Sequence changes in a nanobody designed against a HIT domain-containing protein

The target was a HIT domain-containing protein from Sar: MLGAGVRDTDPPTLFDKIISGEIPAAIVKQDDKMMAFKDINPAGPAHVLIIPKDRNGLTRLGKASVEHKEILGHLMVTAAEISNDKSLGFGDGARIVVNDGPDGGQEVMHLHVHVIGGRAMQWPPG

The starting binder was this nanobody, numbered sequentially along its chain: QVKLQESGGGLVQPGGSLRLSCASSVPVNIHYTFGWYRQAPGKQRELVAGITSGGVTFYADSVKGRFTISRDDAKNTVFLQMNSLTTEDTAVYYCNAVRIRGGDFDLYWGQGTQVTVSS

Folding the sequences together gives this model.
């Protein structure tokens, strides 16, 4: 289940622990390539994170290259599906965010897509 | 160091009920998400139920409608009410607590309490 690019000497990330089930998470959708779960510290009435199960070098979006097109497309389609899911508190749009690197406020070096909604989102974002 | 102590396990007949308790050395309504896990012989430990610091609950599909997680903030205790038990619910049940801080986390486990469902 843990992805390629994790070496024996690298410590597991928070998201590796969530994928393994060691850390509790409210999983809302998953398949063999991605997992979506409710954020433990939500930024709105509805807040879901979408992660690839295999990082494959995607510690951050800024590491993406052409070989990541399929997984990135899959994550974005998943975000669209979640943003339309009224049972999760969405339905009239969402803000979809990837925090990339320190200036983007990224704290876990494992690519993750935020879907935030359930309220009107303010502009500017930050 | 967070300390967690489970209690309330035991032997029960199918269709019966048990209530598990997890006594916590930290508040159950601030910073930490608490989870109940179980591990049957020869199986991997699996999430059963969880409750966020803000009171949002979540459940494994196999227990929805039968199990209820709750807490008593004054007593720093998390509960798992288990109804309509079957032999498939036989396992050691563990409490854990996780606090996430900036991409880092603290994770603590209890010692476990045995639940046996047998006729």

All structures and mutation effects were computed predictions rather than measurements.

In round 1, introducing Gly54 to Asn (CDR2) and Phe105 to Tyr (CDR3) into the binder greatly raised its predicted affinity. The starting design could not be placed reliably on the target, whereas the variant settled with Tyr105 against target Leu14, Lys17 and Ile23. An aromatic ring suits these aliphatic surfaces, and its hydroxyl tolerates a polar edge. Asn54 made no persistent contact, but neither mutation was isolated. Both were kept in the incumbent, the best design so far.

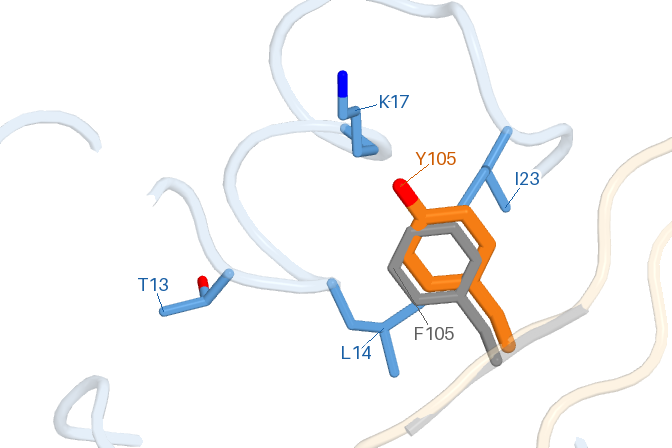
Phe105 to Tyr, with the old side chain gray, the new one orange, and target Thr13, Leu14, Lys17 and Ile23 blue. The close-ups each come from a single predicted structure, whose polar contacts are dashed; the text counts only contacts that most of the models share.

The round 2 variant, Gly35 to Leu (CDR1) with Tyr105 to Pro, was predicted to bind far worse than the incumbent. Gly35 had grazed target Pro24 and Tyr105 had covered its three-residue patch, but no reliable complex remained. Leucine may have crowded the interface, while proline removed the aromatic ring and may have distorted CDR3.

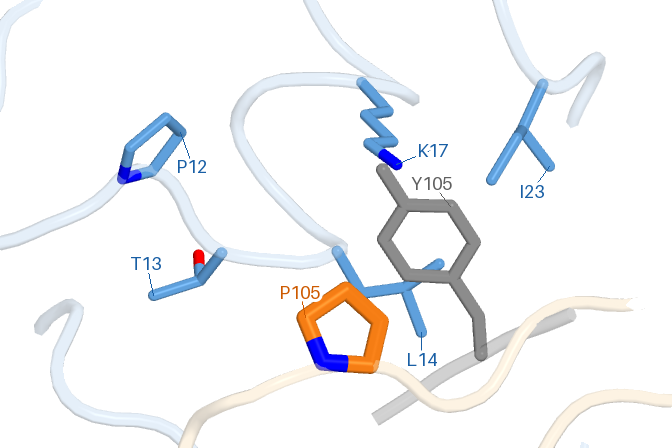
Tyr105 to Pro, with target Pro12, Thr13, Leu14, Lys17 and Ile23.

Relative to the incumbent, Asn29 to Gly (CDR1) with Val98 to Leu (CDR3), in round 3, was expected to bind far more weakly. Asn29 had no lasting target partner, whereas Val98 had rested on target Ile23 and Pro24. The binding mode became uncertain, possibly because the longer leucine overfilled a snug site.

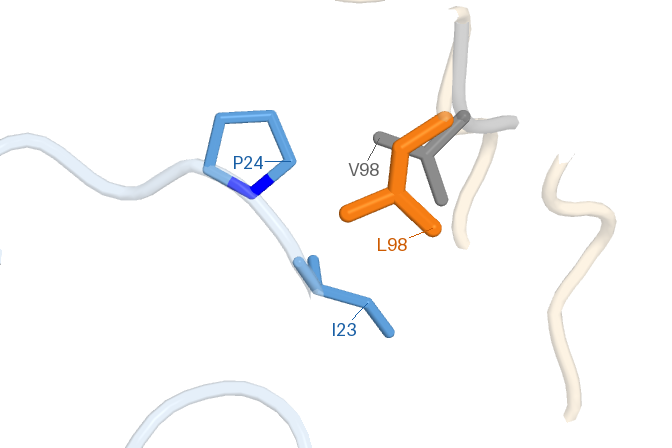
Val98 to Leu, overlaid on the earlier pose, with target Ile23 and Pro24.

Round 4 evaluated Tyr105 to Phe and Leu107 to Lys, both in CDR3, and the result was modelled as a much looser binder than the incumbent. Leu107 had lain against target Glu22, yet even a complementary charge there left the variant without a dependable placement. Losing either the leucine packing or the Tyr105 hydroxyl could have been responsible.

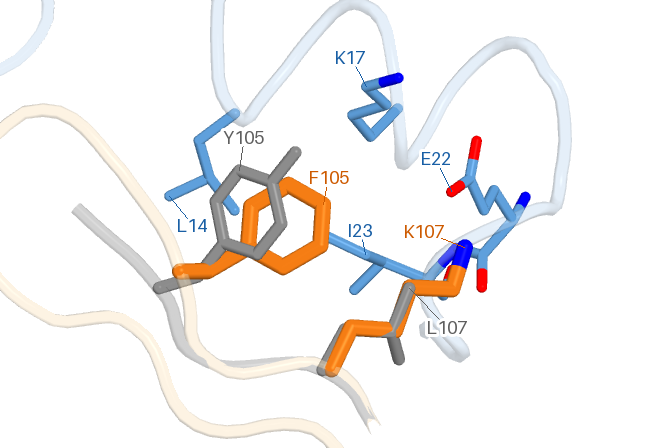
Tyr105 to Phe and Leu107 to Lys, overlaid on the earlier pose, with target Leu14, Lys17, Glu22 and Ile23.

Introducing Tyr105 to Glu alone, in round 5, sharply lowered predicted affinity and left the complex unresolved. Glutamate might in principle have paired with target Lys17, but this apparently could not replace a ring covering target Leu14 and Ile23.

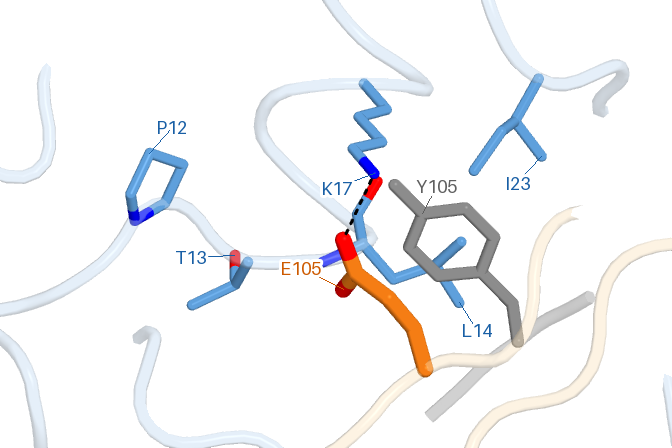
Tyr105 to Glu, with target Pro12, Thr13, Leu14, Lys17 and Ile23.

The round 6 variant, Asn54 to Gly with Val98 to Leu, was computed to bind far worse. Asn54 had not steadily engaged the target, while Val98 had touched target Ile23 and Pro24. Both Leu98 variants had now lost a defined binding mode, which cast suspicion on leucine without isolating it.

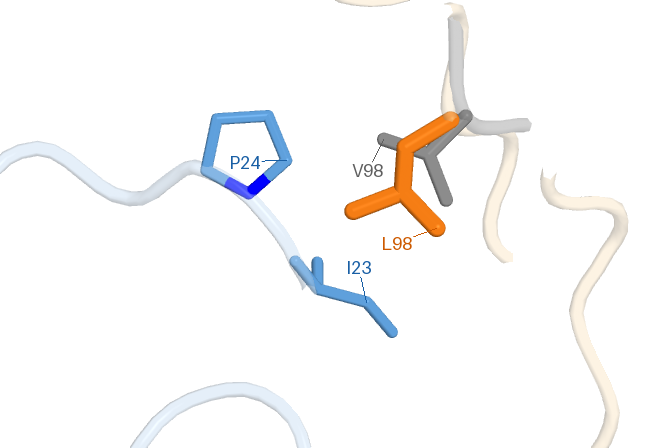
Val98 to Leu, superposed on the earlier pose, with target Ile23 and Pro24.

Compared with the incumbent, Phe58 to Met (CDR2) with Gly103 to His (CDR3), in round 7, was expected to bind much less well. Phe58 had spanned target Pro24, Ala25 and Ala26, and Gly103 had skimmed target Leu14, Glu107 and Val108. No convincing arrangement survived, perhaps because methionine lacked the flat ring or histidine needed too much room.

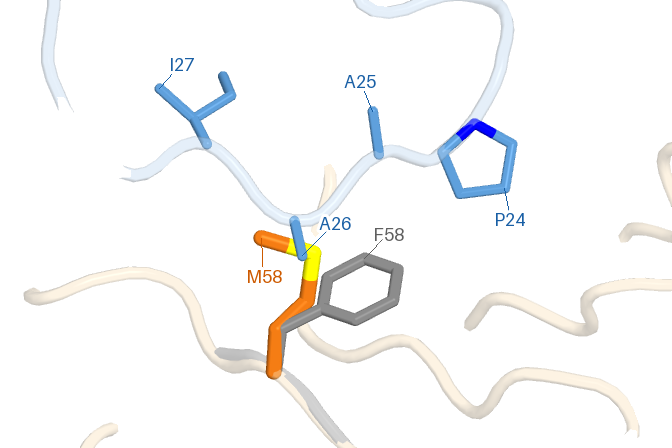
Phe58 to Met, overlaid on the earlier pose, with target Pro24, Ala25, Ala26 and Ile27.

Round 8 tested Gly102 to Asp and Leu107 to Arg, both in CDR3, and produced a far weaker predicted binder with no settled orientation. Gly102 had brushed target Leu14, Glu107 and Val108, so aspartate may have been repelled by that glutamate. As in round 4, a cation replacing the leucine beside target Glu22 brought no evident benefit.

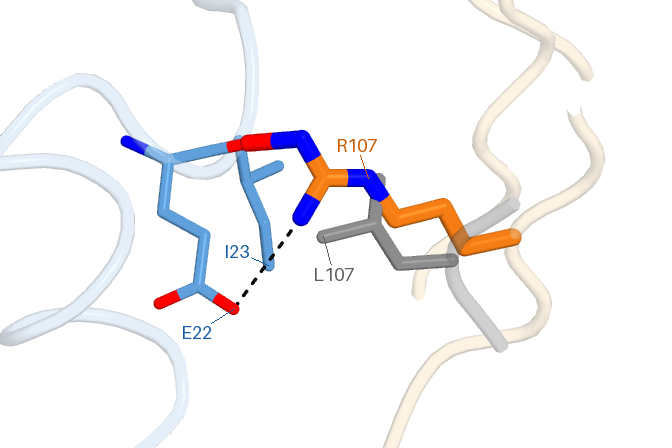
Leu107 to Arg, with target Glu22 and Ile23.

Introducing Gly102 to Tyr and Leu107 to Phe, in round 9, greatly reduced predicted affinity. Neither the glycine's light contacts nor the leucine's contact with target Glu22 had a reliable counterpart in the variant. The rings may have been too bulky, or the loop may have needed glycine's flexibility.

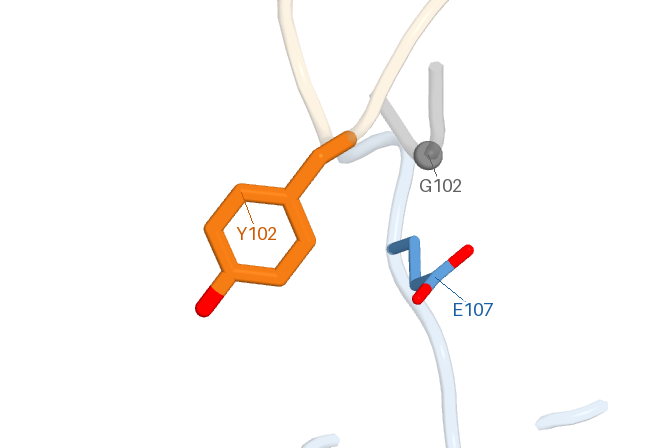
Gly102 to Tyr, overlaid on the earlier pose, with target Glu107.

The round 10 variant, Thr33 to Asn in CDR1, was predicted to bind far worse. Thr33 had sat against target Pro24, and this single mutation left the binder's position uncertain. Threonine's methyl group probably suited the nonpolar proline ring better than an amide did.

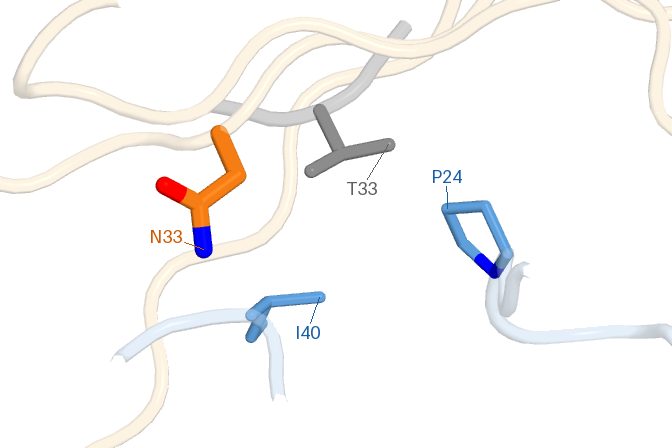
Thr33 to Asn, with target Pro24 and Ile40.

Relative to the incumbent, Asn29 to Gly with Val56 to Asp (CDR2), in round 11, was expected to bind better, and both mutations were carried forward. Neither position held a consistent contact before or after, so the contacts did not explain the gain, although Asp56 may have attracted target Lys38 from a distance. The tolerance of Gly29 here further implicated Leu98 in round 3.

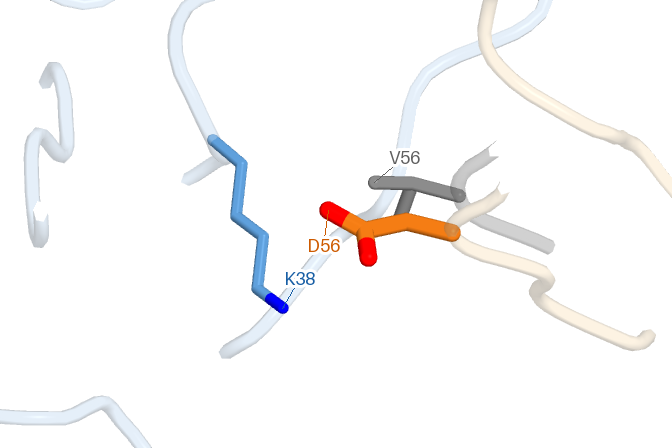
Val56 to Asp, with target Lys38.

Round 12 evaluated Tyr105 to Arg and Leu107 to Ile, giving a much looser predicted binder than the new incumbent. The original residues had together covered target Leu14, Lys17, Glu22 and Ile23, whereas the variant found no clear footing. Arginine may have been repelled by that lysine, and isoleucine's different branching may have fitted poorly.

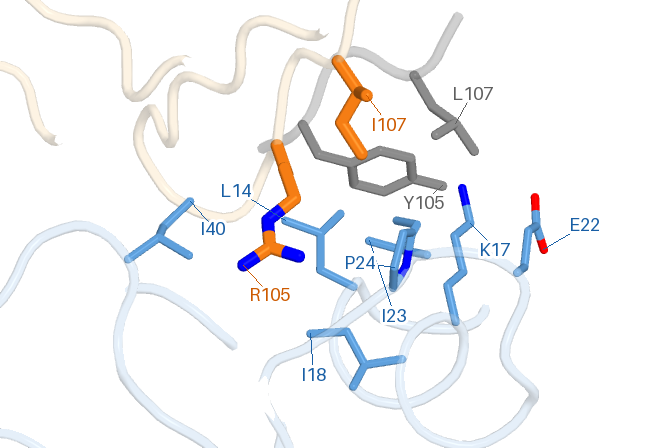
Tyr105 to Arg and Leu107 to Ile, with target Leu14, Lys17, Ile18, Glu22, Ile23, Pro24 and Ile40.

Introducing Asn96 to Ser (CDR3) and Tyr105 to Arg, in round 13, steeply lowered predicted affinity and left the interface undefined. Asn96 had hydrogen-bonded to the backbone of target Glu22, which the shorter serine might not reach. However, every replacement of Tyr105 had accompanied a large loss, so serine's share was unknown.

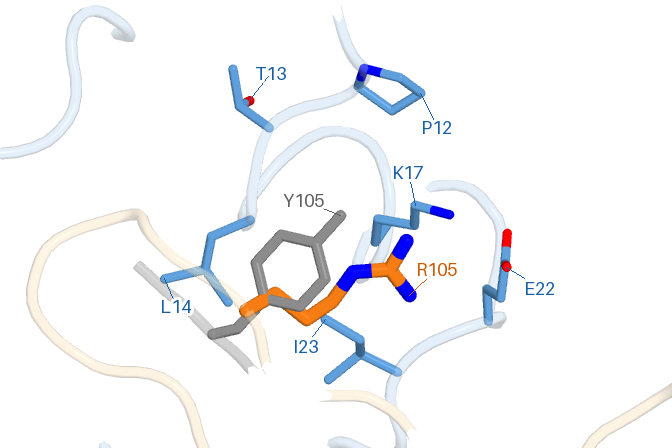
Tyr105 to Arg, overlaid on the earlier pose, with target Pro12, Thr13, Leu14, Lys17, Glu22 and Ile23.

The round 14 variant, Thr52 to Tyr in CDR2, was predicted to bind far better and became the incumbent. Thr52 had made no sustained contact, whereas Tyr52 lay against target Ala25, Ala26, Lys38 and Ile40 and hydrogen-bonded to the target backbone at Ala26 and Lys38. The longer side chain apparently bridged a gap, supplying both nonpolar surface and polar anchoring.

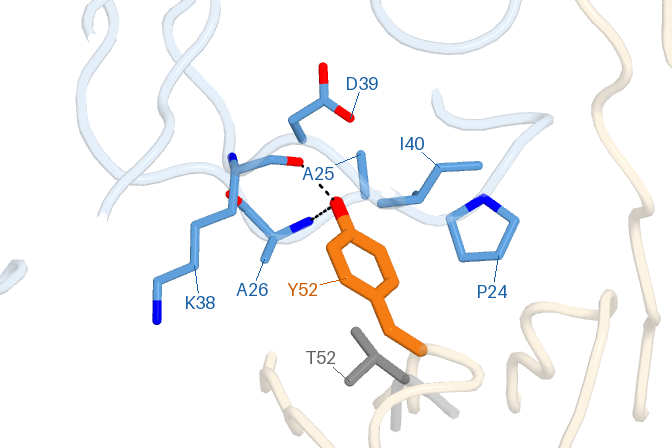
Thr52 to Tyr, with target Pro24, Ala25, Ala26, Lys38, Asp39 and Ile40.

Compared with that incumbent, Asp56 to Arg with Ile100 to Val (CDR3), in round 15, was expected to bind worse. Asp56 had by then made glancing contact with target Lys38. Arg56 instead put a positive charge near this lysine, and binder Tyr52 lost its packing against it. Val100 retained the isoleucine's contacts with target Leu14 and Ile40, so repulsion seemed the likelier cause, although the mutations were not separated.

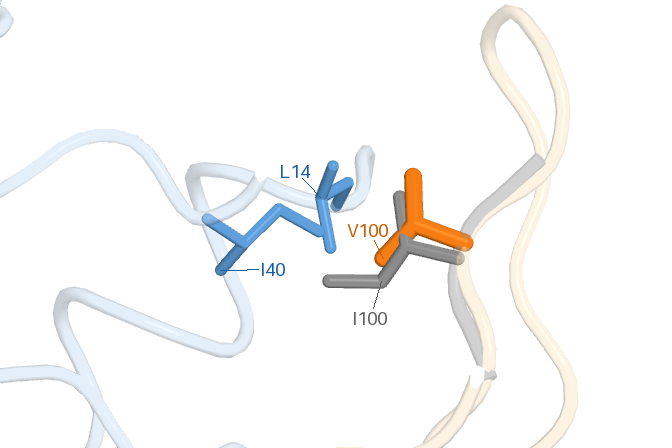
Ile100 to Val, with target Leu14 and Ile40.

The best design overall came from round 14 and carried Asn29 to Gly, Thr52 to Tyr, Gly54 to Asn, Val56 to Asp and Phe105 to Tyr. It had a confidently modelled interface and was predicted to bind far better than the starting design. Its sequence was: QVKLQESGGGLVQPGGSLRLSCASSVPVGIHYTFGWYRQAPGKQRELVAGIYSNGDTFYADSVKGRFTISRDDAKNTVFLQMNSLTTEDTAVYYCNAVRIRGGDYDLYWGQGTQVTVSS

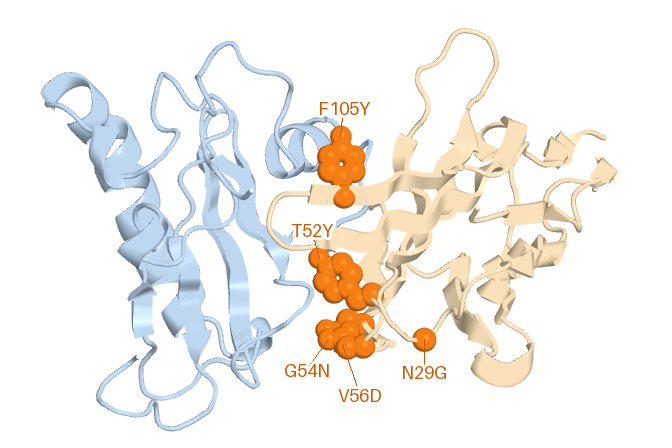
The final complex, with the target pale blue, the binder pale orange and side chains differing from the start as orange spheres.

Overall, the predictions favored a binder that surrounded target Ile23 and Pro24 with nonpolar surface, supplied by Thr33, Phe58, Val98 and the framework residues Tyr37 and Leu47. Two binder tyrosines flanked this core, Tyr105 on target Leu14, Lys17 and Ile23, and Tyr52 on target Ala25, Ala26, Lys38 and Ile40. The binder's aliphatic Ile100 and Leu107 extended the packing, while its Tyr37, Tyr52 and Asn96 offered hydrogen bonds to the target backbone. Single mutations gave the clearest support to Thr33, Tyr52 and Tyr105.

The predictions disfavored an amide at binder position 33 and an acid at 105. On the less certain evidence of paired mutations, they also argued against other replacements of Tyr105, changes to Phe58 or Leu107, leucine at 98, side chains in place of Gly35, Gly102 or Gly103, and a positive charge facing target Lys38.